Changing an antibody Fv against a DUF1801 domain-containing protein

The target is a DUF1801 domain-containing protein from Desulfotomaculum sp.

Target sequence: MYTKLIIDTLETLNTFDQIVVQIDQISSELRGRYMIFKARVLLLDGTNLRIYRAWKDGLEVVYNYYWLDQNNQLIIGWDNSHEVKGISTSPHHKHMGKQNIRVASDEITLANILNVIRDKILKS

Starting Fv, numbered sequentially along each chain: VH: EVQLVESGGGLVQPDGSLRLSCAVSGYSIDERGLWNWIRQTPGKGLEWVASVSAHRPPAYNPSVKGRITISRDGSKNTFYLQMNSLRAEDTAVYYCAKSTGGFASGYFDVWGQGTLVTVSS VL: DIQLTQSPSSLSASVGDRVTITCRASKSNSKDIRYFLNWYQQKPGRAPKLLIYAASTLQSGVPSRFSGSGSGTDFTLTISSLQPEDFATYYCQQYSYPIITFGQGTKVEIK

This is the structural model for those sequences.
Amino acid sequence: MYTKLIIDTLETLNTFDQIVVQIDQISSELRGRYMIFKARVLLLDGTNLRIYRAWKDGLEVVYNYYWLDQNNQLIIGWDNSHEVKGISTSPHHKHMGKQNIRVASDEITLANILNVIRDKILKS
Amino acid sequence: EVQLVESGGGLVQPDGSLRLSCAVSGYSIDERGLWNWIRQTPGKGLEWVASVSAHRPPAYNPSVKGRITISRDGSKNTFYLQMNSLRAEDTAVYYCAKSTGGFASGYFDVWGQGTLVTVSS
Amino acid sequence: DIQLTQSPSSLSASVGDRVTITCRASKSNSKDIRYFLNWYQQKPGRAPKLLIYAASTLQSGVPSRFSGSGSGTDFTLTISSLQPEDFATYYCQQYSYPIITFGQGTKVEIK
């Protein structure tokens, strides 16, 4: 069950090989009923995406996707780890800039997040 | 559906050169995928030689550094292995193979039938 | 770079036997390579055929008597009930972008 979820994550990254250069810090761990997956993804423009995913009983319960510049400063972060009052998509939200300002986000899948990153990389 | 066919093998003299071709059908080499050359000898088994894709620089086994060039021609849907300064240890069956994106899944799901290269001594 | 060592180099077994082949990665970085470890079957005069990818996932069309397991640097291929068509050489392969390496192979002979 959990092996398929991790393979599906890797295959999603494979479909963005125009911008994904390397996956170089990959790990997974079963902690009780939770499967935890972490990766660092190096991107075409020298930025990187930090991935954290956790599943409980086959259902995704946590995601963190943090897109960082060449100096590891946050560009955009997407996560569902905390509820944020006043945001209609809570607990789903993204973080903007160095101040980590939280705003509403409909970008809740890894594929959607990669589409956003690809558009910014290829069109800038 | 996807098929790979090697050609260009044969007998070659030491220090000679040879170019192998892998014709691809049923899939565009300009799309997702990693295009690979893998060779096989009775003594060393399977050995990866080189890889190329539409999106990345070519990669080479260190053992062939400086003597081998992989390249691709999207208009012919074909990729190549240029081998120079050939040695006896380069005698092998050369396979071309496709992998599903390369970096994240890294397995060879489609193979050609192979072409024999013999370097005479 | 990661080197793969298979055991045994060859074996003979009877139809119906359980066969286990091991693949050990060198400790060049000690990281778990499970998601990049694959198994192939090759019959004489033929190209290799993918059996298992990501250590334990069966490729489509591969009989369920084949299974893979392992994590870290130690992996196994198991044939639960050997059939006459399983006479072949088996290879493990790993991918550590951009470098690809194969094990030396294990020849399985049917008595």

All structures and outcomes here are computed predictions, and none has been checked by experiment.

1. In the starting design, VH Gly101 grazes target Asn14, and VH Ser105 hydrogen-bonds to it. Are VH Gly101Gln and VH Ser105Asp together likely to hurt the interaction? Result: Yes, they are predicted to hurt it badly. No reliable binding arrangement emerges. Added bulk or a negative charge near target Glu11 may be responsible, but the changes cannot be separated. The starting design remains the current lead.

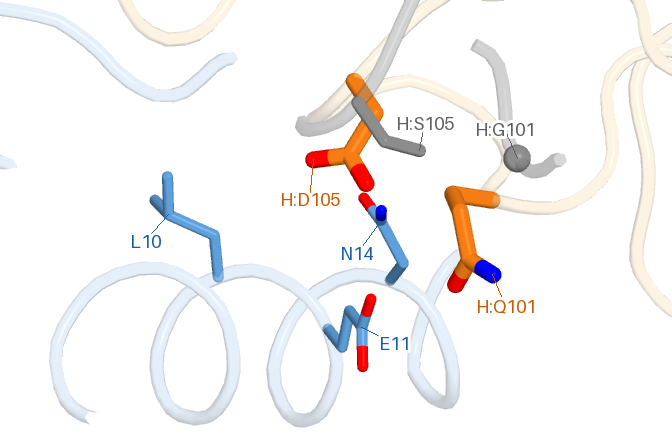
VH Gly101Gln and Ser105Asp are shown with old side chains in gray, new ones in orange, and target Leu10, Glu11 and Asn14 in blue. The close-ups each come from a single predicted structure, whose polar contacts are dashed; a bond that most other predictions lack is treated as absent in the text.

2. VL Phe36, in CDR-L1, rests against target Ile26. Does VL Phe36Ile give the target a stronger partner than the current lead? Result: No, a weaker one is predicted. The isoleucine makes no lasting contact, which suggests that it lacks the ring's reach toward this hydrophobic surface. Phenylalanine stays.

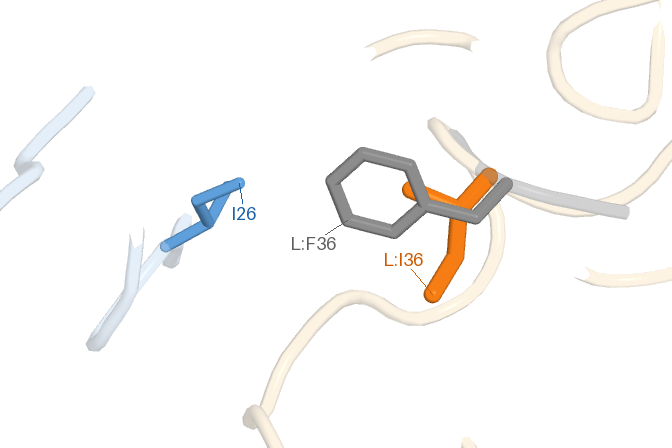
VL Phe36Ile is shown with target Ile26.

3. VH Arg32, in CDR-H1, lies against target Thr15 and Asp17, while VL Arg34 hydrogen-bonds to target Ser28. How would VH Arg32Leu with VL Arg34Asn change the interaction? Result: They would greatly weaken it, by prediction. The Fv cannot be placed with confidence, perhaps because long, charged side chains are lost at separate parts of the site. Neither change is kept.

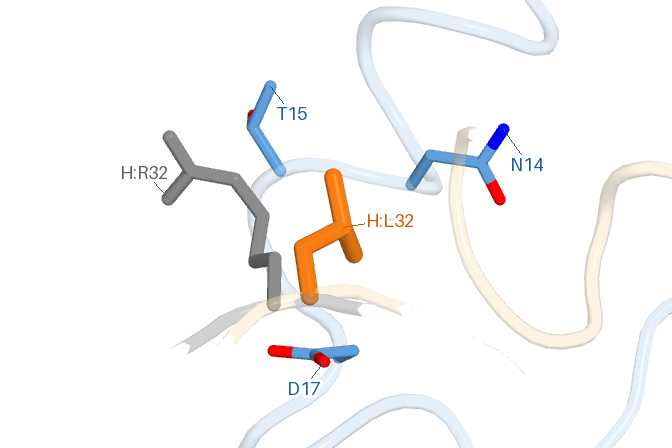
VH Arg32Leu is shown with target Asn14, Thr15 and Asp17.

4. VH Tyr107, in CDR-H3, only brushes target Glu11. VL Tyr35 sits against target Ile6, Leu10 and Ser28, hydrogen-bonding to the serine. If VH Tyr107Arg and VL Tyr35Asp went in, would the complex be more or less stable? Result: Far less stable, as modelled, with no dependable placement. A carboxylate probably suits the hydrophobic helix face poorly, though the VH change may contribute. Both tyrosines stay.

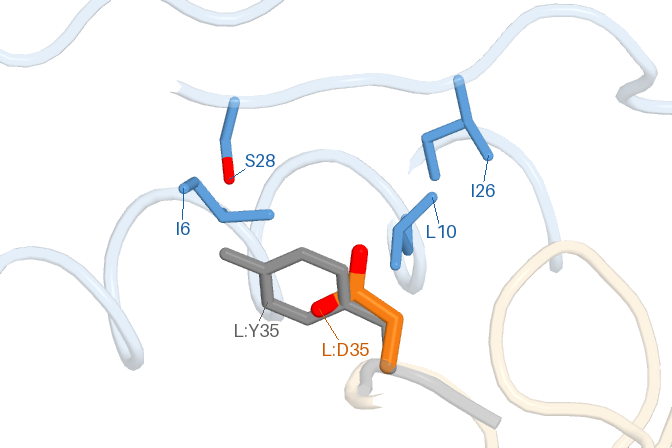
VL Tyr35Asp is overlaid on the earlier design's pose, with target Ile6, Leu10, Ile26 and Ser28.

5. What would you expect from VL Tyr35Asn alone, which puts a neutral amide in place of the ring touching target Ile6, Leu10 and Ser28? Result: Expect much weaker binding. Again no convincing complex forms, so the change is dropped. Since even an uncharged replacement fares badly, losing the tyrosine's broad surface and distant hydroxyl seems to be enough.

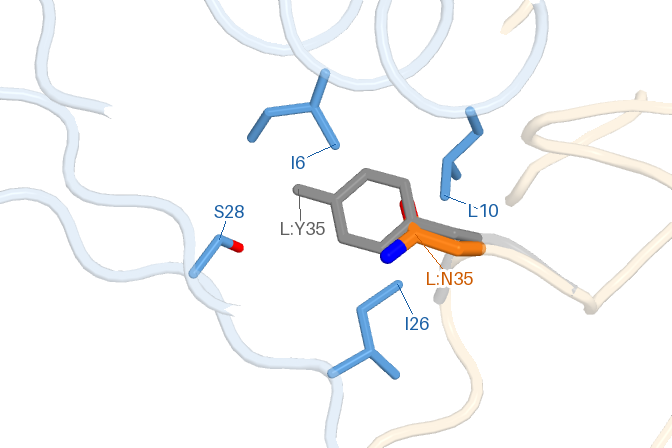
VL Tyr35Asn is overlaid on the earlier design's pose, with target Ile6, Leu10, Ile26 and Ser28.

6. VH Arg32 meets target Thr15 and Asp17. VH Ala104, in CDR-H3, touches target Leu10 and hydrogen-bonds through its backbone to target Asn14. Are VH Arg32His and VH Ala104Gln likely to hurt the interaction? Result: Yes, severely, in the prediction. The binding arrangement becomes uncertain, and both changes are discarded. Glutamine may crowd the helix, or histidine may be a poor substitute beside the aspartate.

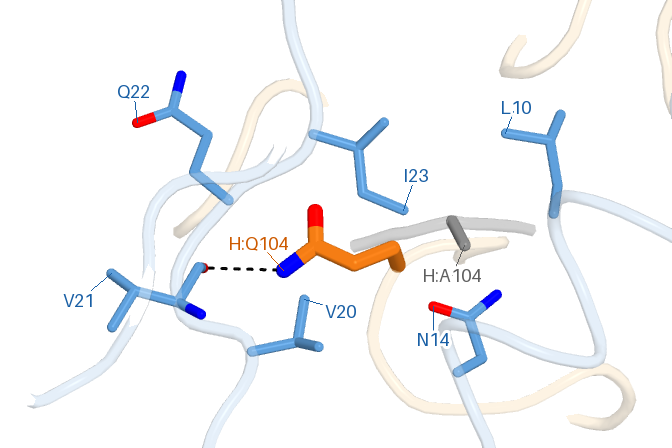
VH Ala104Gln is shown with target Leu10, Asn14 and Val20 through Ile23.

7. VL Tyr53, a framework residue, leans on target Ile7. Does VL Tyr53Thr give the target a stronger partner? Result: No, a roughly equivalent one is predicted. Threonine has no persistent contact with the target, so the ring's contribution appears dispensable. The current lead keeps its tyrosine.

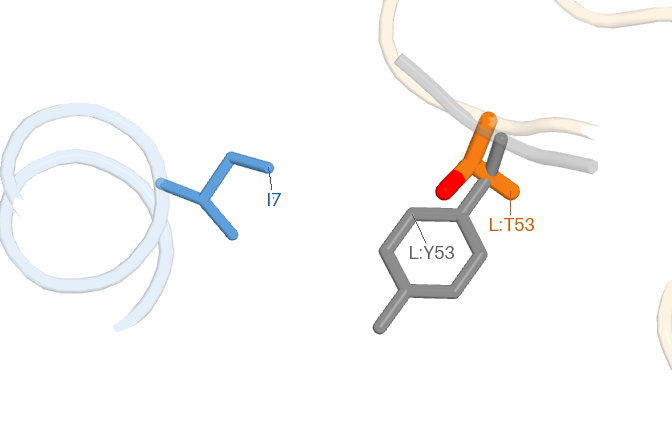
VL Tyr53Thr is shown with target Ile7.

8. VH His55, in CDR-H2, contacts target Asp17 and Gln18, while VH Ala104 meets target Leu10 and Asn14. How would VH His55Arg with VH Ala104Gly change the interaction? Result: They are predicted to strengthen it, and this design becomes the current lead. VH Arg55 forms a salt bridge with target Asp17, while the glycine only skims target Glu11 and Asn14. VH Arg32 gains a hydrogen bond to the backbone of target Asn14, as VH Ser105 loses its bond to that residue. VH Phe103 now reaches target Gln22, and VL Tyr35 reaches target Thr3. Charge pairing is a plausible reason, but glycine may also let its loop settle differently.

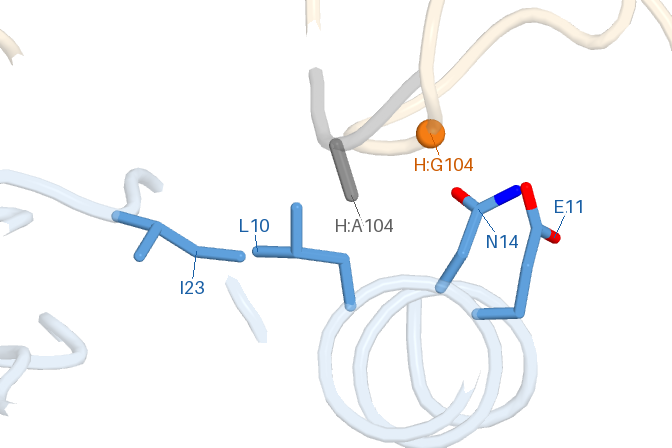
VH Ala104Gly is shown with target Leu10, Glu11, Asn14 and Ile23.

9. VL Ser56, in CDR-L2, scarcely reaches target Thr3, and VL Tyr97, in CDR-L3, grazes target Val21 and Gln22. With VL Ser56Ala and VL Tyr97Val, would the complex be more or less stable? Result: Much less stable, as computed, so neither is kept. Neither new residue holds a contact, and VH Arg32 loses its bond to the target Asn14 backbone and its salt bridge with target Asp17. The faint local contacts hardly explain so large a drop, which may be indirect.

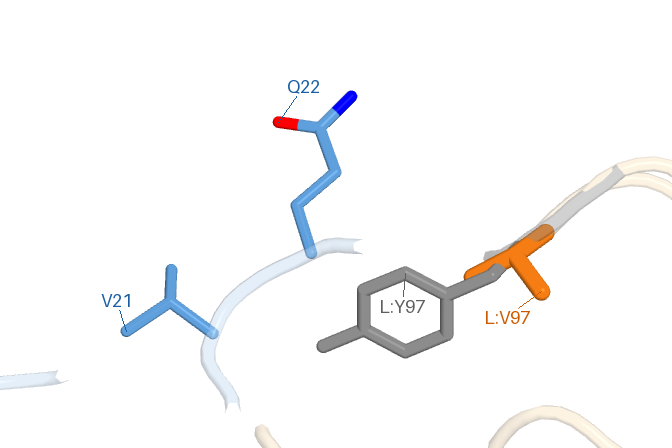
VL Tyr97Val is shown with target Val21 and Gln22.

10. VH Arg32 bonds to the backbone of target Asn14 and pairs with target Asp17. VL Asp32 lies against target Ile26, their backbones hydrogen-bonded. What would you expect from VH Arg32Lys with VL Asp32Leu? Result: Expect far weaker binding. No trustworthy arrangement appears, and the current lead stands. Lysine keeps the charge but may miss arginine's hydrogen-bonding geometry, while leucine may disturb CDR-L1. Either could be responsible.

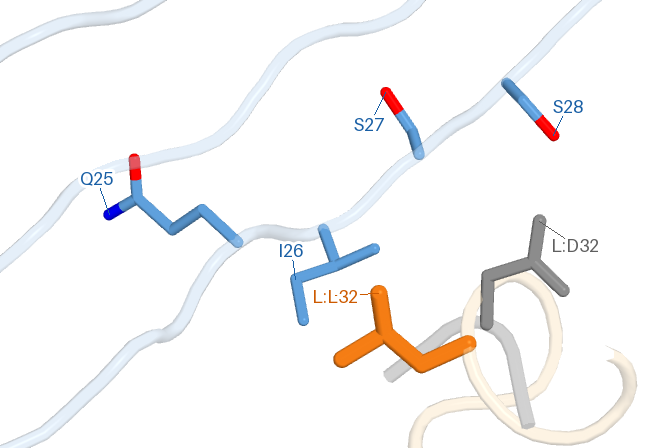
VL Asp32Leu is overlaid on the earlier design's pose, with target Gln25 through Ser28.

11. Is VH Arg32Leu alone, replacing the side chain that links target Asn14 and Asp17, likely to hurt the interaction? Result: Yes, it is predicted to hurt. Leucine rests against target Thr15 but can supply neither the hydrogen bond nor the salt bridge, which probably explains the loss. Arginine stays.

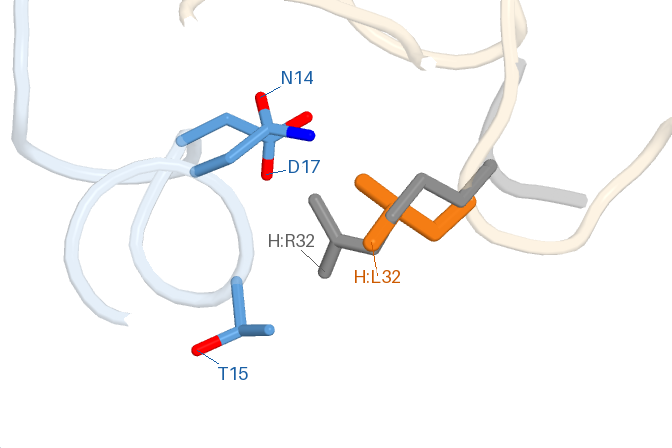
VH Arg32Leu is shown with target Asn14, Thr15 and Asp17.

12. In the current lead, VL Phe36 touches target Leu10 and Ile26, and VL Tyr53 touches target Ile7. Do VL Phe36Ile and VL Tyr53Phe make a stronger partner? Result: No, a much weaker one is predicted, and both are set aside. The isoleucine retains only target Ile26, while the new phenylalanine meets target Thr3 and Ile7. The Fv shifts: VH Arg32 loses its bonds to target Asn14 and Asp17, VH Phe103 trades target Val21 for Asp17, and VL Tyr97 settles against target Val21. Design 2 casts suspicion on the isoleucine, though both changes may matter.

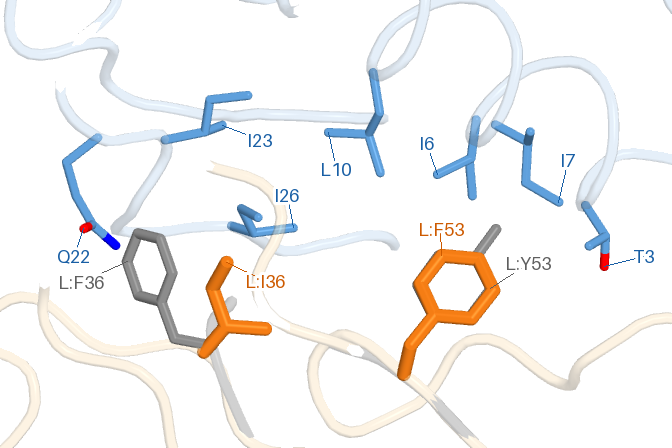
VL Phe36Ile and Tyr53Phe are shown with the old binder laid onto the new pose, near target Thr3, Ile7, Leu10 and Ile26.

13. How would VH Arg32Gly, at the position that bonds to target Asn14 and Asp17, change the interaction? Result: It would sharply weaken the modelled interaction, and it is not kept. The Fv finds no well-defined position. Glycine costs more than leucine does, perhaps because it also gives up contact with target Thr15 and loosens the loop.

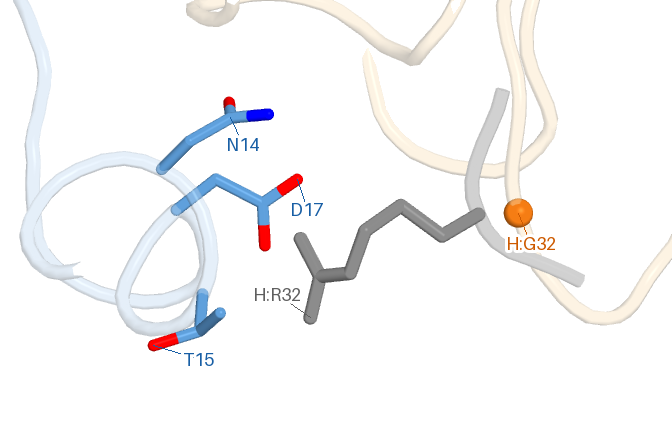
VH Arg32Gly is overlaid on the earlier design's pose, with target Asn14, Thr15 and Asp17.

14. VL Lys31, in CDR-L1, makes only glancing contact with target Ile23 and Ile26. If VL Lys31Asn went in, would the complex be more or less stable? Result: More stable, by prediction, making this the current lead. Asparagine hydrogen-bonds to the backbones of target Ile23 and Gln25 and nestles against target Asp24 and Ile26. VL Ser30 also gains a backbone-to-backbone bond with target Ile26. The short amide seems to match this exposed backbone better than a long, flexible lysine.

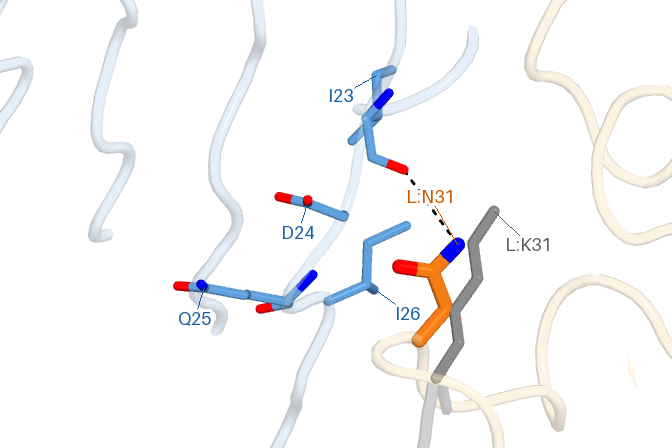
VL Lys31Asn is shown with target Ile23 through Ile26.

15. VH Ser105 now just brushes target Ile7 and Glu11, and VL Thr57, in CDR-L2, skims target Thr3 and Ile7. What would you expect from VH Ser105Thr with VL Thr57Leu? Result: Expect stronger binding, and both changes join the current lead. The new threonine fits against target Ile7, and the leucine against target Thr3 and Lys4. Extra nonpolar surface probably covers the helix more fully, although neither change is tested alone.

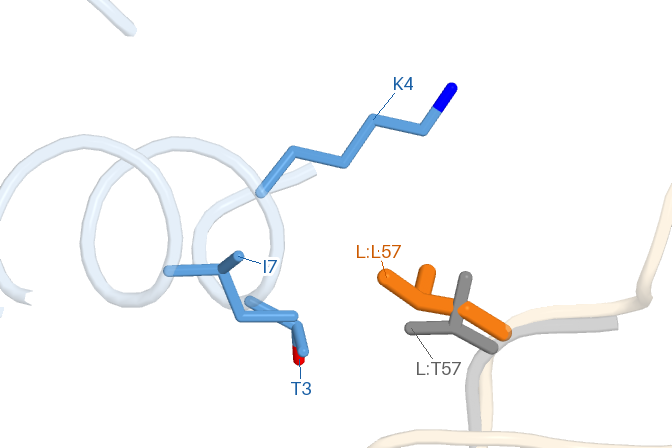
VL Thr57Leu is shown with target Thr3, Lys4 and Ile7.

16. VL Ser56 lies at the edge of contact with target Thr3. Is VL Ser56Arg likely to hurt the interaction? Result: No, the predicted interaction stays about the same. Arginine lies against target Thr3 but forms no salt bridge or hydrogen bond with the target, so the added contact apparently offers little. Serine stays.

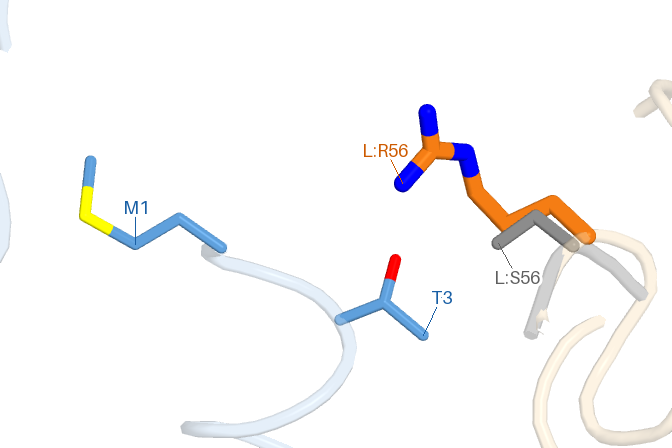
VL Ser56Arg is shown with target Met1 and Thr3.

The best overall is design 15, which carries VH His55Arg, Ala104Gly and Ser105Thr with VL Lys31Asn and Thr57Leu. Its interface is confidently modelled and is predicted to be far better than the starting one.

Final sequence: VH: EVQLVESGGGLVQPDGSLRLSCAVSGYSIDERGLWNWIRQTPGKGLEWVASVSARRPPAYNPSVKGRITISRDGSKNTFYLQMNSLRAEDTAVYYCAKSTGGFGTGYFDVWGQGTLVTVSS VL: DIQLTQSPSSLSASVGDRVTITCRASKSNSNDIRYFLNWYQQKPGRAPKLLIYAASLLQSGVPSRFSGSGSGTDFTLTISSLQPEDFATYYCQQYSYPIITFGQGTKVEIK

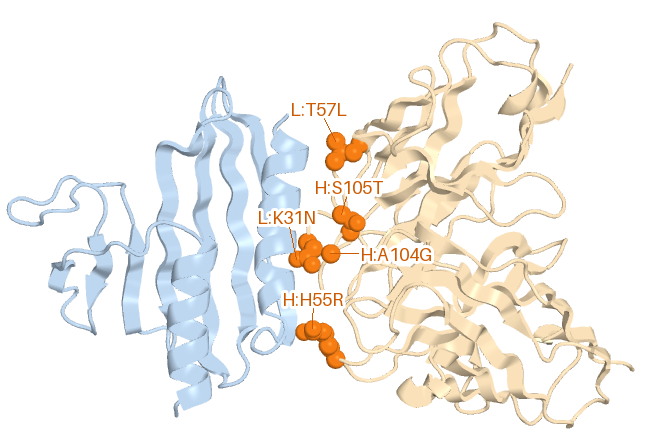
The whole final complex is shown with the target in pale blue, the binder in pale orange, and side chains that differ from the start as orange spheres.

What, then, does this target want? Around target Asp17, the predictions favor arginines. VH Arg32 and Arg55 form salt bridges with it, and VH Arg56, never varied, bonds to the nearby target backbone. In CDR-H3, the backbones of VH Gly101 and Phe103 hold target Asn14, and the favored designs keep VH position 104 small.

Along the target helix, the predictions favor aromatic and nonpolar surface: VL Tyr35 across target Ile6 and Leu10, VL Phe36 between target Leu10 and Ile26, and the jointly introduced VH Thr105 and VL Leu57. From target Ile23 to Ser28, they favor hydrogen-bonding partners in CDR-L1, notably a short amide at VL position 31.

The predictions argue against replacing VH Arg32 or shrinking VL Tyr35 or Phe36. Paired changes also suggest caution with bulky or acidic additions to CDR-H3 and with replacing VL Asp32, Arg34 or Tyr97. VL positions 53 and 56 appear tolerant, but the single changes tried there bring no predicted gain.